Researcher: The target is a TetR family transcriptional regulator from Streptosporangiaceae: MSQYYQVGEQVLWNPSNGVSALFLRSAQALAPEAGLPTGLGPMRSDECQIDLETFTAFVGALVDRYERTNHPILHALMEGFIATALVLVQRAGAELGRSAPGDGRRDVQVGGPSTGLPDGRSDGRSDGRWAELCARYARAMPR

The starting antibody Fv, numbered sequentially along each chain, is: VH: QITLKESGPTLVKPTQTLTLTCTFSGFSLSHVLVGVSWIRQPPGKALEWLASINFLDAKSYNPSLKSRLTVTKDTSKNQVVLTMTNMDPVDTATYYCARSRLFRFGYWGQGTLVTVSS VL: DIQMTQSPSSLSTSVGDRVTITCRASQDTKIGRAWYQQKPGKAPKLLIYDTSKLQSGVASRFSGSGSGTDFTFTISSLQPEDVATYFCQQYKGDRYTFGQGTKLEIK

Folding the sequences together gives this model.
Amino acid sequence: MSQYYQVGEQVLWNPSNGVSALFLRSAQALAPEAGLPTGLGPMRSDECQIDLETFTAFVGALVDRYERTNHPILHALMEGFIATALVLVQRAGAELGRSAPGDGRRDVQVGGPSTGLPDGRSDGRSDGRWAELCARYARAMPR
Amino acid sequence: QITLKESGPTLVKPTQTLTLTCTFSGFSLSHVLVGVSWIRQPPGKALEWLASINFLDAKSYNPSLKSRLTVTKDTSKNQVVLTMTNMDPVDTATYYCARSRLFRFGYWGQGTLVTVSS
Amino acid sequence: DIQMTQSPSSLSTSVGDRVTITCRASQDTKIGRAWYQQKPGKAPKLLIYDTSKLQSGVASRFSGSGSGTDFTFTISSLQPEDVATYFCQQYKGDRYTFGQGTKLEIK
């Protein structure tokens, strides 16, 4: 049994009912931390419409709170939700499959783990972390 | 304070490759939902988006120009580099780099005019 | 492929007048609707984002509205410093698209 997360007719994610219910409850629990509405519509006939402008603002506010603190437990409690939500924002804004395969112009892996980190001119520990998380989560987030 | 500045040649000849560098400060491309884009504007004409690179290292290109464009980043230097091959006089424009967050450009460099002529 | 039509292409009106500029997209992109002001020799400046939200530090006489494929930008009472070219923006499919621009002048 599964449910759909959509923007208009565009299906972004088709989780099991259990994962879907947890995601919706997590969004509601995190709404006070963002100080914004979630942008996730009610689940009706196994479909949740996403108000994309509202949802993206919600995710941005969660990220702002995440990045303003170094608290490891706060990070652990928020990270899984933020990474899942970022995959949804990316799919809605960029459409799944918009990567430019095989032409050499894109050296960033969408939907796979990064084995070629950007050149190590950064300290490297935070670079690619979100890319790795989002790629891993996207592989587990069927459409 | 967030700043961006474009640097590179101001005059190139037809068929040459243009390389422009965007040097920025006051933010990191590892910040979530942040990106840097290249946008150009021919004199007196509309803005044209060229390429973007974001915090996920995802790159995107204007489809009409994609075979000529490459964007890369160097996070340790706070730089984004655009390469555009086979320049033509119609490519004469002011080239901007701009920072995006949540799909809008709140911060722009001053722009650099690149003239393509013999 | 997103087509954008911004109208009018130019407008000459008086201080204190209400100004309305419209963008029409070939399809509803649902995100990334913004308005920029550009003065000669300067980079664009973000005024309105997410269709109707005012960027920090922007005067309240500027506003935006719209839904679907049509969205508008309004100056409630034109001031001399508002002489500029105005651009709309949309985002979909990894692509930013800008309108052709509206040159605003005072009679």
């Amino acid at each position: 049994m599964s449910q759909y997360y959509q923007v208009g007719e565009q299906v972004l994610w088709n989780p099991s009912n259990g994962v879907s219910a947890l995601f919706l409850r997590s969004a509601q629990a995190l709404a006070p931390e963002a100080g914004l509405p979630t942008g996730l519509g009610p689940m009706r006939s196994d479909e949740c419409q996403i108000d994309l402008e509202t949802f993206t603002a919600f995710v941005g506010a969660l990220v702002d709170r995440y990045e303003r603190t170094n608290h490891p437990i706060l990070h652990a409690l928020m990270e899984g939700f933020i990474a899942t939500a970022l995959v949804l924002v990316q799919r809605a804004g960029a459409e799944l499959g918009r990567s430019a395969p095989g032409d050499g112009r894109r050296d960033v892996q969408v939907g796979g783990p990064s084995t070629g980190l950007p050149d190590g001119r950064s300290d490297g520990r935070s670079d690619g972390r979100w890319a790795e998380l989002c790629a891993r989560y996207a592989r587990a987030m069927p459409r | 304070q967030i700043t961006l500045k474009e640097s590179g040649p101001t005059l190139v000849k037809p068929t040459q490759t243009l390389t422009l560098t965007c040097t920025f400060s006051g933010f990191s491309l590892s910040h979530v939902l942040v990106g840097v884009s290249w946008i150009r504007q021919p004199p007196g004409k509309a803005l044209e988006w060229l390429a973007s690179i974001n915090f996920l290292d995802a790159k995107s290109y204007n489809p009409s120009l994609k075979s000529r464009l490459t964007v890369t980043k160097d996070t340790s230097k706070n730089q984004v580099v655009l390469t555009m091959t086979n320049m033509d006089p119609v490519d004469t424009a002011t080239y901007y780099c701009a920072r995006s967050r949540l799909f809008r450009f709140g911060y722009w460099g001053q722009g650099t005019l690149v003239t393509v002529s013999s | 492929d997103i087509q954008m039509t911004q109208s009018p292409s130019s407008l000459s009106t008086s201080v204190g007048d209400r100004v309305t500029i419209t963008c029409r997209a070939s399809q509803d992109t649902k995100i990334g609707r913004a308005w920029y002001q550009q003065k000669p020799g300067k980079a664009p400046k973000l005024l309105i984002y997410d269709t109707s939200k005012l960027q920090s530090g922007v005067a309240s006489r500027f506003s935006g509205s719209g839904s679907g494929t049509d969205f508008t930008f309004t100056i409630s009472s034109l001031q001399p410093e508002d002489v500029a070219t105005y651009f709309c923006q949309q985002y979909k499919g990894d692509r930013y698209t800008f309108g052709q621009g509206t040159k605003l002048e005072i009679k």

Modeller: Every structure and binding outcome here is a computational prediction, and none comes from an assay.

Researcher: What do heavy Phe55→Trp and heavy Lys59→Leu do together in CDR-H2?

Modeller: Predicted affinity rises sharply, and this candidate becomes the reference for further mutations. Heavy Phe55 only grazes target Trp130, whereas tryptophan rests against target Leu86, Trp130 and Cys134. Heavy position 59 stays peripheral, and a shift in pose lets heavy Ser30 hydrogen-bond to target Asp127. The larger ring plausibly covers the hydrophobic patch better, though neither mutation is tested alone.

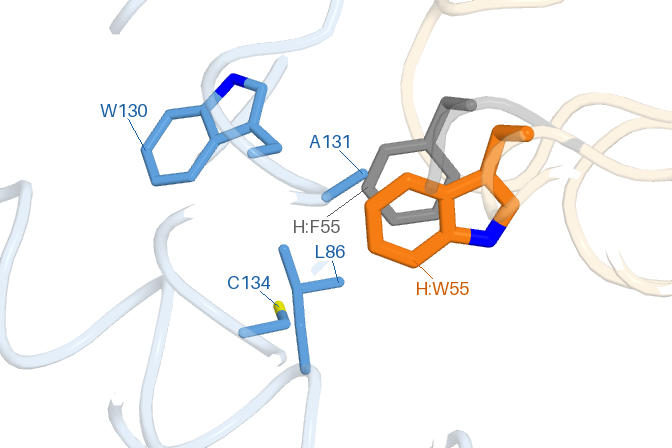
Heavy Phe55→Trp, with the old side chain gray, the new one orange, and target Leu86, Trp130, Ala131 and Cys134 blue. Each close-up shows one of several predicted models, with close polar atoms joined by dashes; the text follows the consensus of the predictions, so the two can differ.

Researcher: What about heavy Val32→Leu in CDR-H1?

Modeller: It is predicted to bind more weakly. Both side chains meet target Val63, Leu86 and Trp130, but the binder shifts, losing the heavy Ser30 hydrogen bond and the contact between heavy Phe103 and target Thr56. Leucine may be too bulky here.

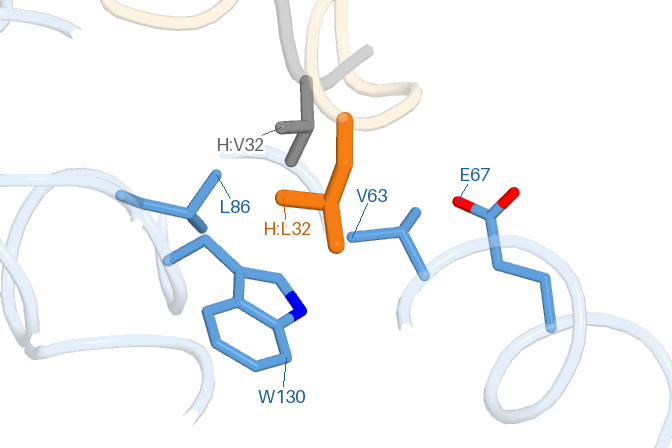
Heavy Val32→Leu beside target Val63, Glu67, Leu86 and Trp130.

Researcher: And heavy His31→Lys with light Lys53→Trp?

Modeller: Predicted affinity falls steeply. In CDR-H1, heavy His31 has no steady partner, and lysine only brushes target Asp127. In CDR-L2, light position 53 trades a faint contact with target Ala57 for packing against target Arg68. The pose moves, separating heavy Ser30 from target Asp127 and heavy Leu102 from target Thr56, which may outweigh the new packing.

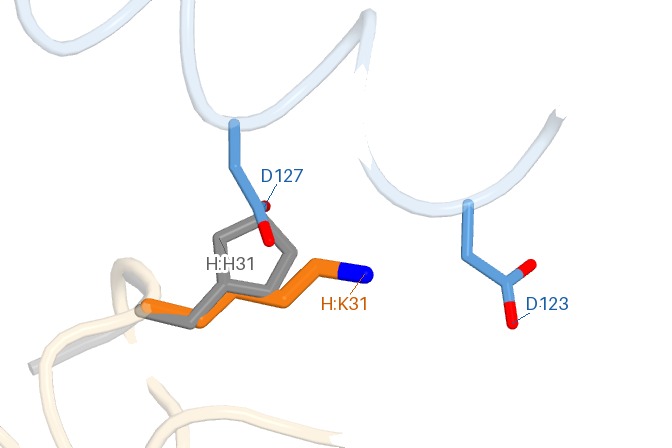
Heavy His31→Lys near target Asp123 and Asp127, with the old binder overlaid on the new pose.

Researcher: How does heavy Leu59→Lys fare with light Ile31→Phe?

Modeller: Predicted affinity is about the same, so the reference stays. The restored lysine has no steady contact. In CDR-L1, phenylalanine keeps target Leu52 but exchanges target Thr56 for Glu53 and Gly93, while heavy Ser30 loses its hydrogen bond. Gains and losses may cancel.

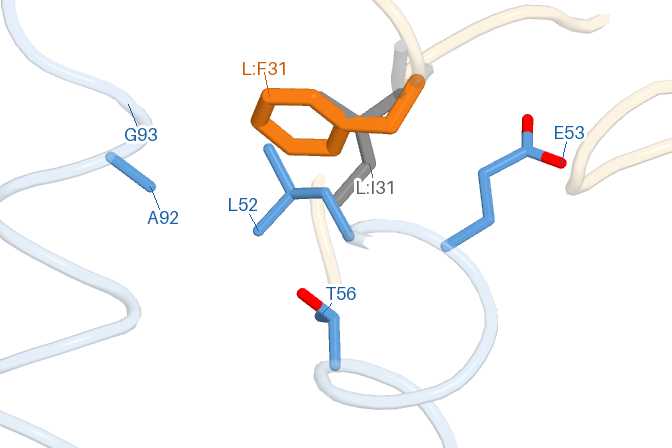
Light Ile31→Phe among target Leu52, Glu53, Thr56 and Gly93.

Researcher: What happens with heavy Trp55→Met and heavy Phe103→Val?

Modeller: This candidate is expected to be a much weaker binder. In the reference, heavy Trp55 covers target Leu86, Trp130 and Cys134, while heavy Phe103 in CDR-H3 meets target Thr56 and Val89. Removing both rings probably sacrifices much of that packing, but the candidate cannot be placed reliably, so its contacts are unknown.

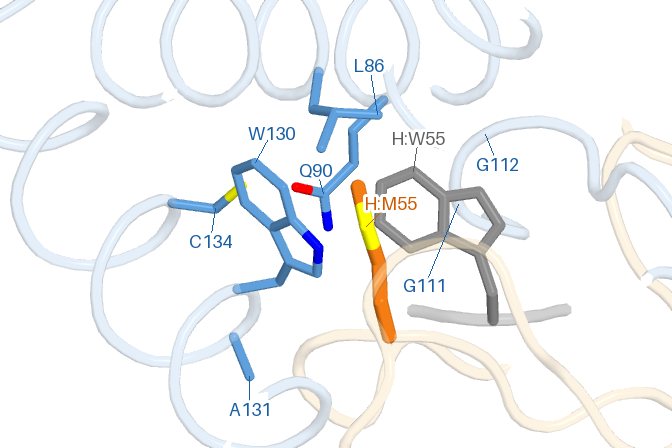
Heavy Trp55→Met with target residues including Leu86, Trp130 and Cys134.

Researcher: And heavy Ala58→Lys in CDR-H2?

Modeller: It is predicted to bind more tightly and becomes the reference. Alanine has no steady contact, while the longer lysine just reaches target Gln90 and Ala94 as the pose adjusts. Such faint contacts do not explain the gain.

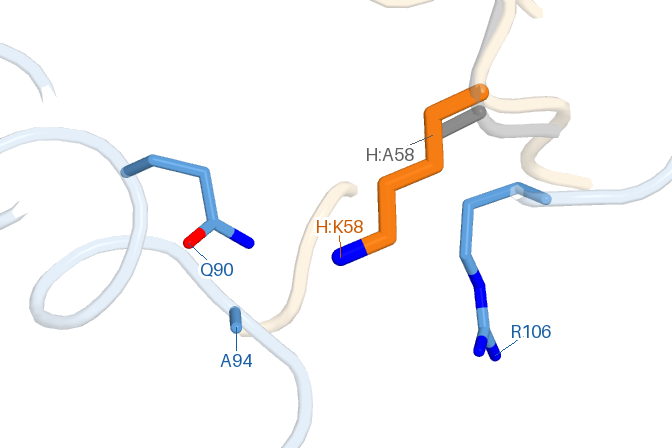
Heavy Ala58→Lys near target Gln90, Ala94 and Arg106.

Researcher: What does light Tyr91→Arg do in CDR-L3?

Modeller: Predicted affinity falls. Tyrosine lies against target Gly93, which arginine hardly reaches. Light Ile31 and Asp50 move against target Glu53, while light Lys30 leaves target Leu52. A flat ring may suit the exposed backbone of glycine better than a flexible, charged chain does.

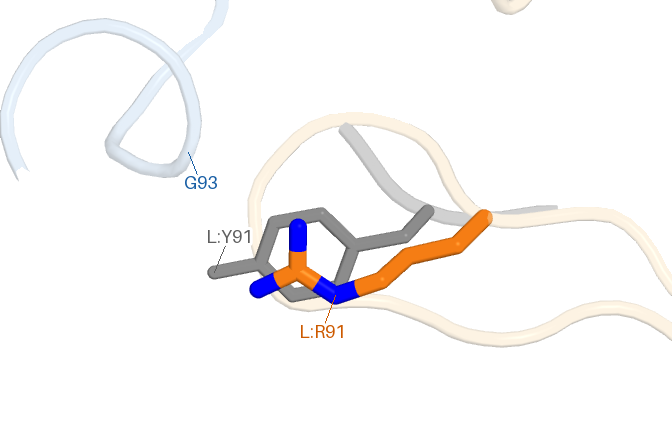
Light Tyr91→Arg beside target Gly93.

Researcher: How about light Asp94→Ser in the same loop?

Modeller: It is predicted to bind far more weakly. Aspartate makes a backbone-to-backbone hydrogen bond with target Gly93 and sits against target Ala94, close to the similarly charged target Glu95. Serine keeps the bond and removes that apparent repulsion, but loses the packing, and light Lys30 again leaves target Leu52. Those losses may contribute, though they hardly explain so large a drop.

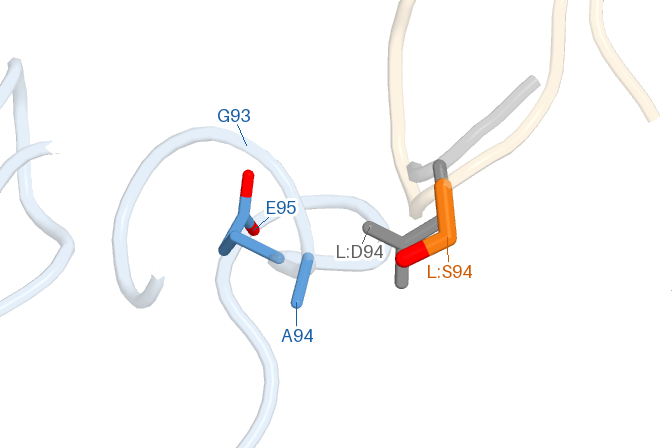
Light Asp94→Ser beside target Gly93, Ala94 and Glu95.

Researcher: And light Asp94→Thr?

Modeller: Predicted affinity again falls sharply. The binder adopts a different pose, in which threonine loses both the backbone bond and the packing and merely skims target Glu53. Taken with serine, this suggests that aspartate helps position the loop in a way small hydroxyl side chains cannot.

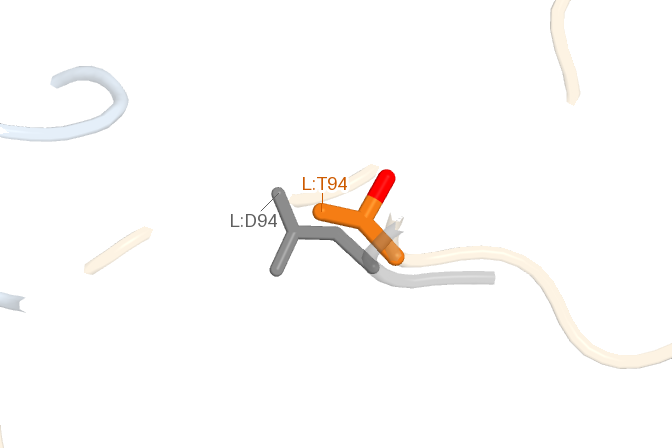
Light Asp94→Thr, with the old binder overlaid on the new pose.

Researcher: What comes of light Thr51→Lys with light Lys53→Ala in CDR-L2?

Modeller: The candidate is expected to be a weaker binder. Light Thr51 hydrogen-bonds to target Glu53, whereas lysine makes only glancing contact despite its complementary charge. Alanine gives up the faint contact with target Ala57, and light Lys30 slips off target Leu52. A short hydrogen-bonding group may fit best at light position 51, but the two effects cannot be separated.

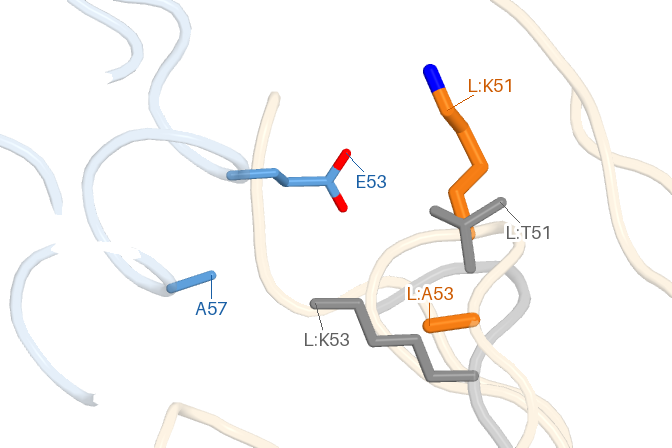
Light Thr51→Lys and Lys53→Ala near target Glu53 and Ala57.

Researcher: What about heavy Val32→Pro?

Modeller: Predicted affinity rises, making this the reference. Proline meets the same target Val63, Leu86 and Trp130 in a shifted pose, so the contacts alone give no reason. It is compact like valine, and its ring restricts the backbone, which may hold CDR-H1 in a suitable shape.

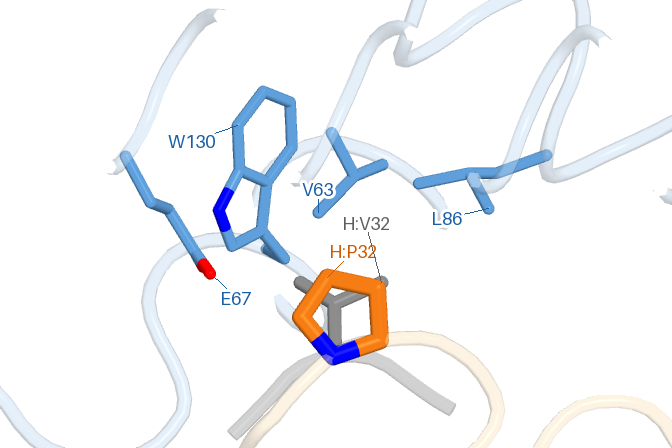
Heavy Val32→Pro beside target Val63, Glu67, Leu86 and Trp130.

Researcher: And heavy Pro32→Met?

Modeller: It is predicted to bind more weakly. Methionine keeps proline's partners and adds target Tyr66 and Glu67. However, heavy His31 loses its packing with target Glu67, heavy Trp55 with target Ala131, and heavy Phe103 with target Thr56. As with leucine, a longer side chain seems to fit at the expense of other contacts.

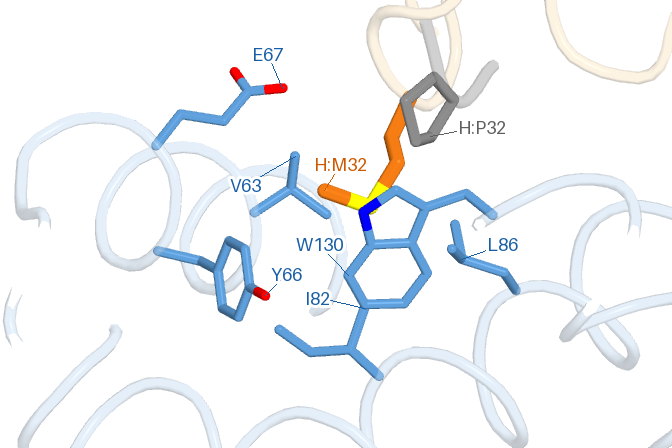
Heavy Pro32→Met among target Val63, Tyr66, Glu67, Leu86 and Trp130.

Researcher: How do heavy Arg101→Asn and light Tyr91→Ser fare?

Modeller: Predicted affinity falls a long way. The CDR-H3 arginine's salt bridge to target Asp64 disappears, as does the tyrosine's contact with target Gly93, and neither shorter replacement finds a steady partner. Heavy Trp55, heavy Phe103 and light Lys30 also lose some packing. New contacts from heavy Lys66 and light Lys92 apparently cannot compensate.

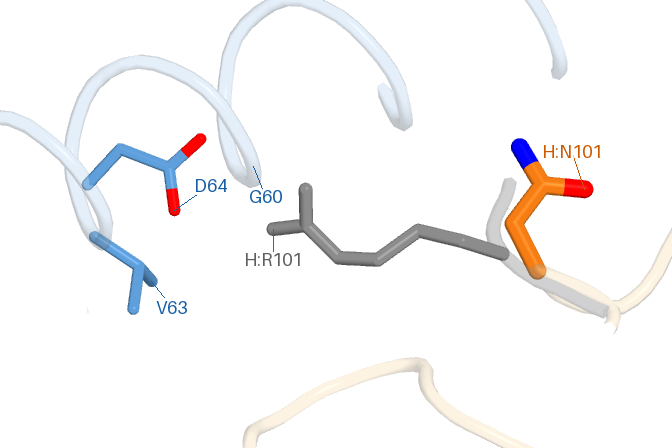
Heavy Arg101→Asn near target Gly60, Val63 and Asp64.

Researcher: What about heavy Phe103→His with light Lys53→Pro?

Modeller: A much weaker binder is expected. Histidine loses phenylalanine's packing against target Thr56 and Val89, and proline loses the slight contact with target Ala57. Heavy Leu33 and light Gly32 gain contacts, but light Lys30 and Ile31 come off target Leu52. Histidine may be too polar here, and proline may distort CDR-L2; either could be responsible.

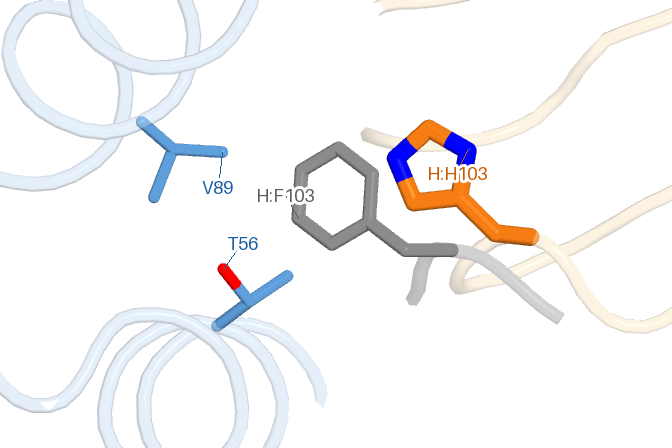
Heavy Phe103→His beside target Thr56 and Val89.

Researcher: What does heavy Ser30→Gly do in CDR-H1?

Modeller: Predicted affinity is essentially unchanged, and the reference stands. In this reference, serine only brushes target Asp127 and Gly128, without the earlier hydrogen bond. Glycine still grazes target Asp127, so there seems little to lose.

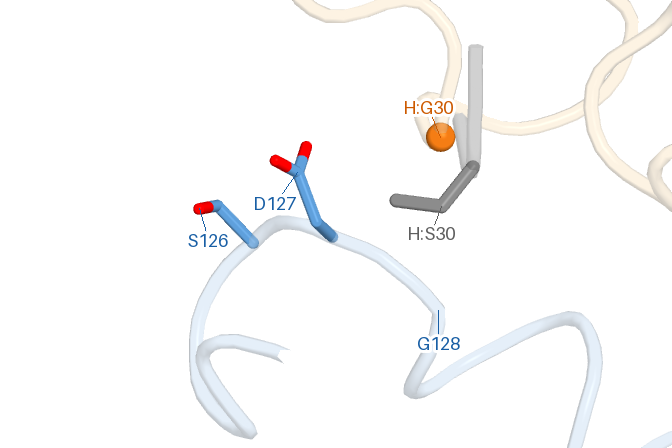
Heavy Ser30→Gly near target Ser126, Asp127 and Gly128.

Researcher: And light Arg95→Lys in CDR-L3?

Modeller: It is predicted to bind about as tightly as the reference and is not carried forward. Arginine has no steady partner, whereas lysine forms a salt bridge with target Glu95. The cost of drawing both charges away from water may offset their attraction.

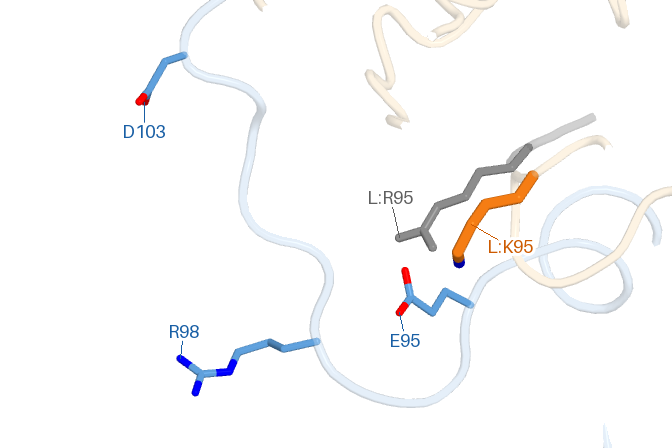
Light Arg95→Lys near target Glu95, Arg98 and Asp103.

Researcher: Which candidate is best overall?

Modeller: The one carrying heavy Val32→Pro, Phe55→Trp, Ala58→Lys and Lys59→Leu, with the light chain unchanged. It is predicted to bind far more tightly than the start, and its interface is modelled with confidence. Its sequence is: VH: QITLKESGPTLVKPTQTLTLTCTFSGFSLSHPLVGVSWIRQPPGKALEWLASINWLDKLSYNPSLKSRLTVTKDTSKNQVVLTMTNMDPVDTATYYCARSRLFRFGYWGQGTLVTVSS VL: DIQMTQSPSSLSTSVGDRVTITCRASQDTKIGRAWYQQKPGKAPKLLIYDTSKLQSGVASRFSGSGSGTDFTFTISSLQPEDVATYFCQQYKGDRYTFGQGTKLEIK

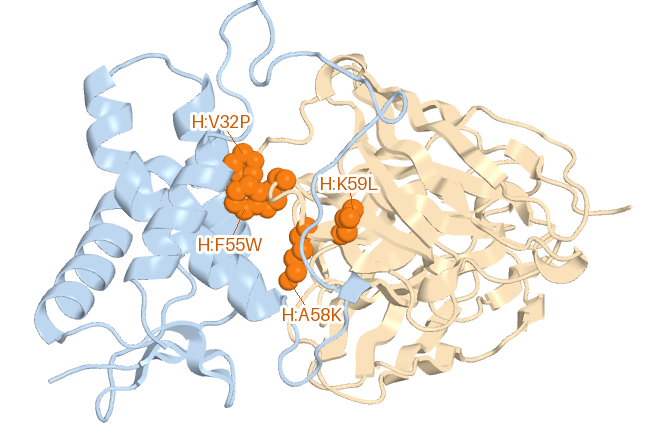
The whole final complex, with the target pale blue, the binder pale orange and side chains that differ from the start as orange spheres.

Researcher: What does this target want from a binder?

Modeller: The predictions favor hydrophobic cover for target Val63, Leu86, Trp130 and Cys134, with a compact proline at heavy 32 and a broad tryptophan at heavy 55, flanked by heavy Leu33 and Leu56. They also favor lysine at heavy 58, for unclear reasons. The best candidate keeps nonpolar heavy Leu102 and Phe103 against target Thr56, positive heavy Arg101 paired with target Asp64, and light Thr51 hydrogen-bonded to target Glu53, though none is tested alone. Around target Gly93 and Ala94, the preference is for light Tyr91's aromatic ring and for light Asp94, despite the nearby negative charge.

The predictions argue against longer side chains at heavy 32, serine or threonine at light 94, and combinations that strip out aromatic packing or the heavy Arg101 salt bridge. An added contact or charge pair need not raise predicted affinity, especially when existing contacts give way to accommodate it.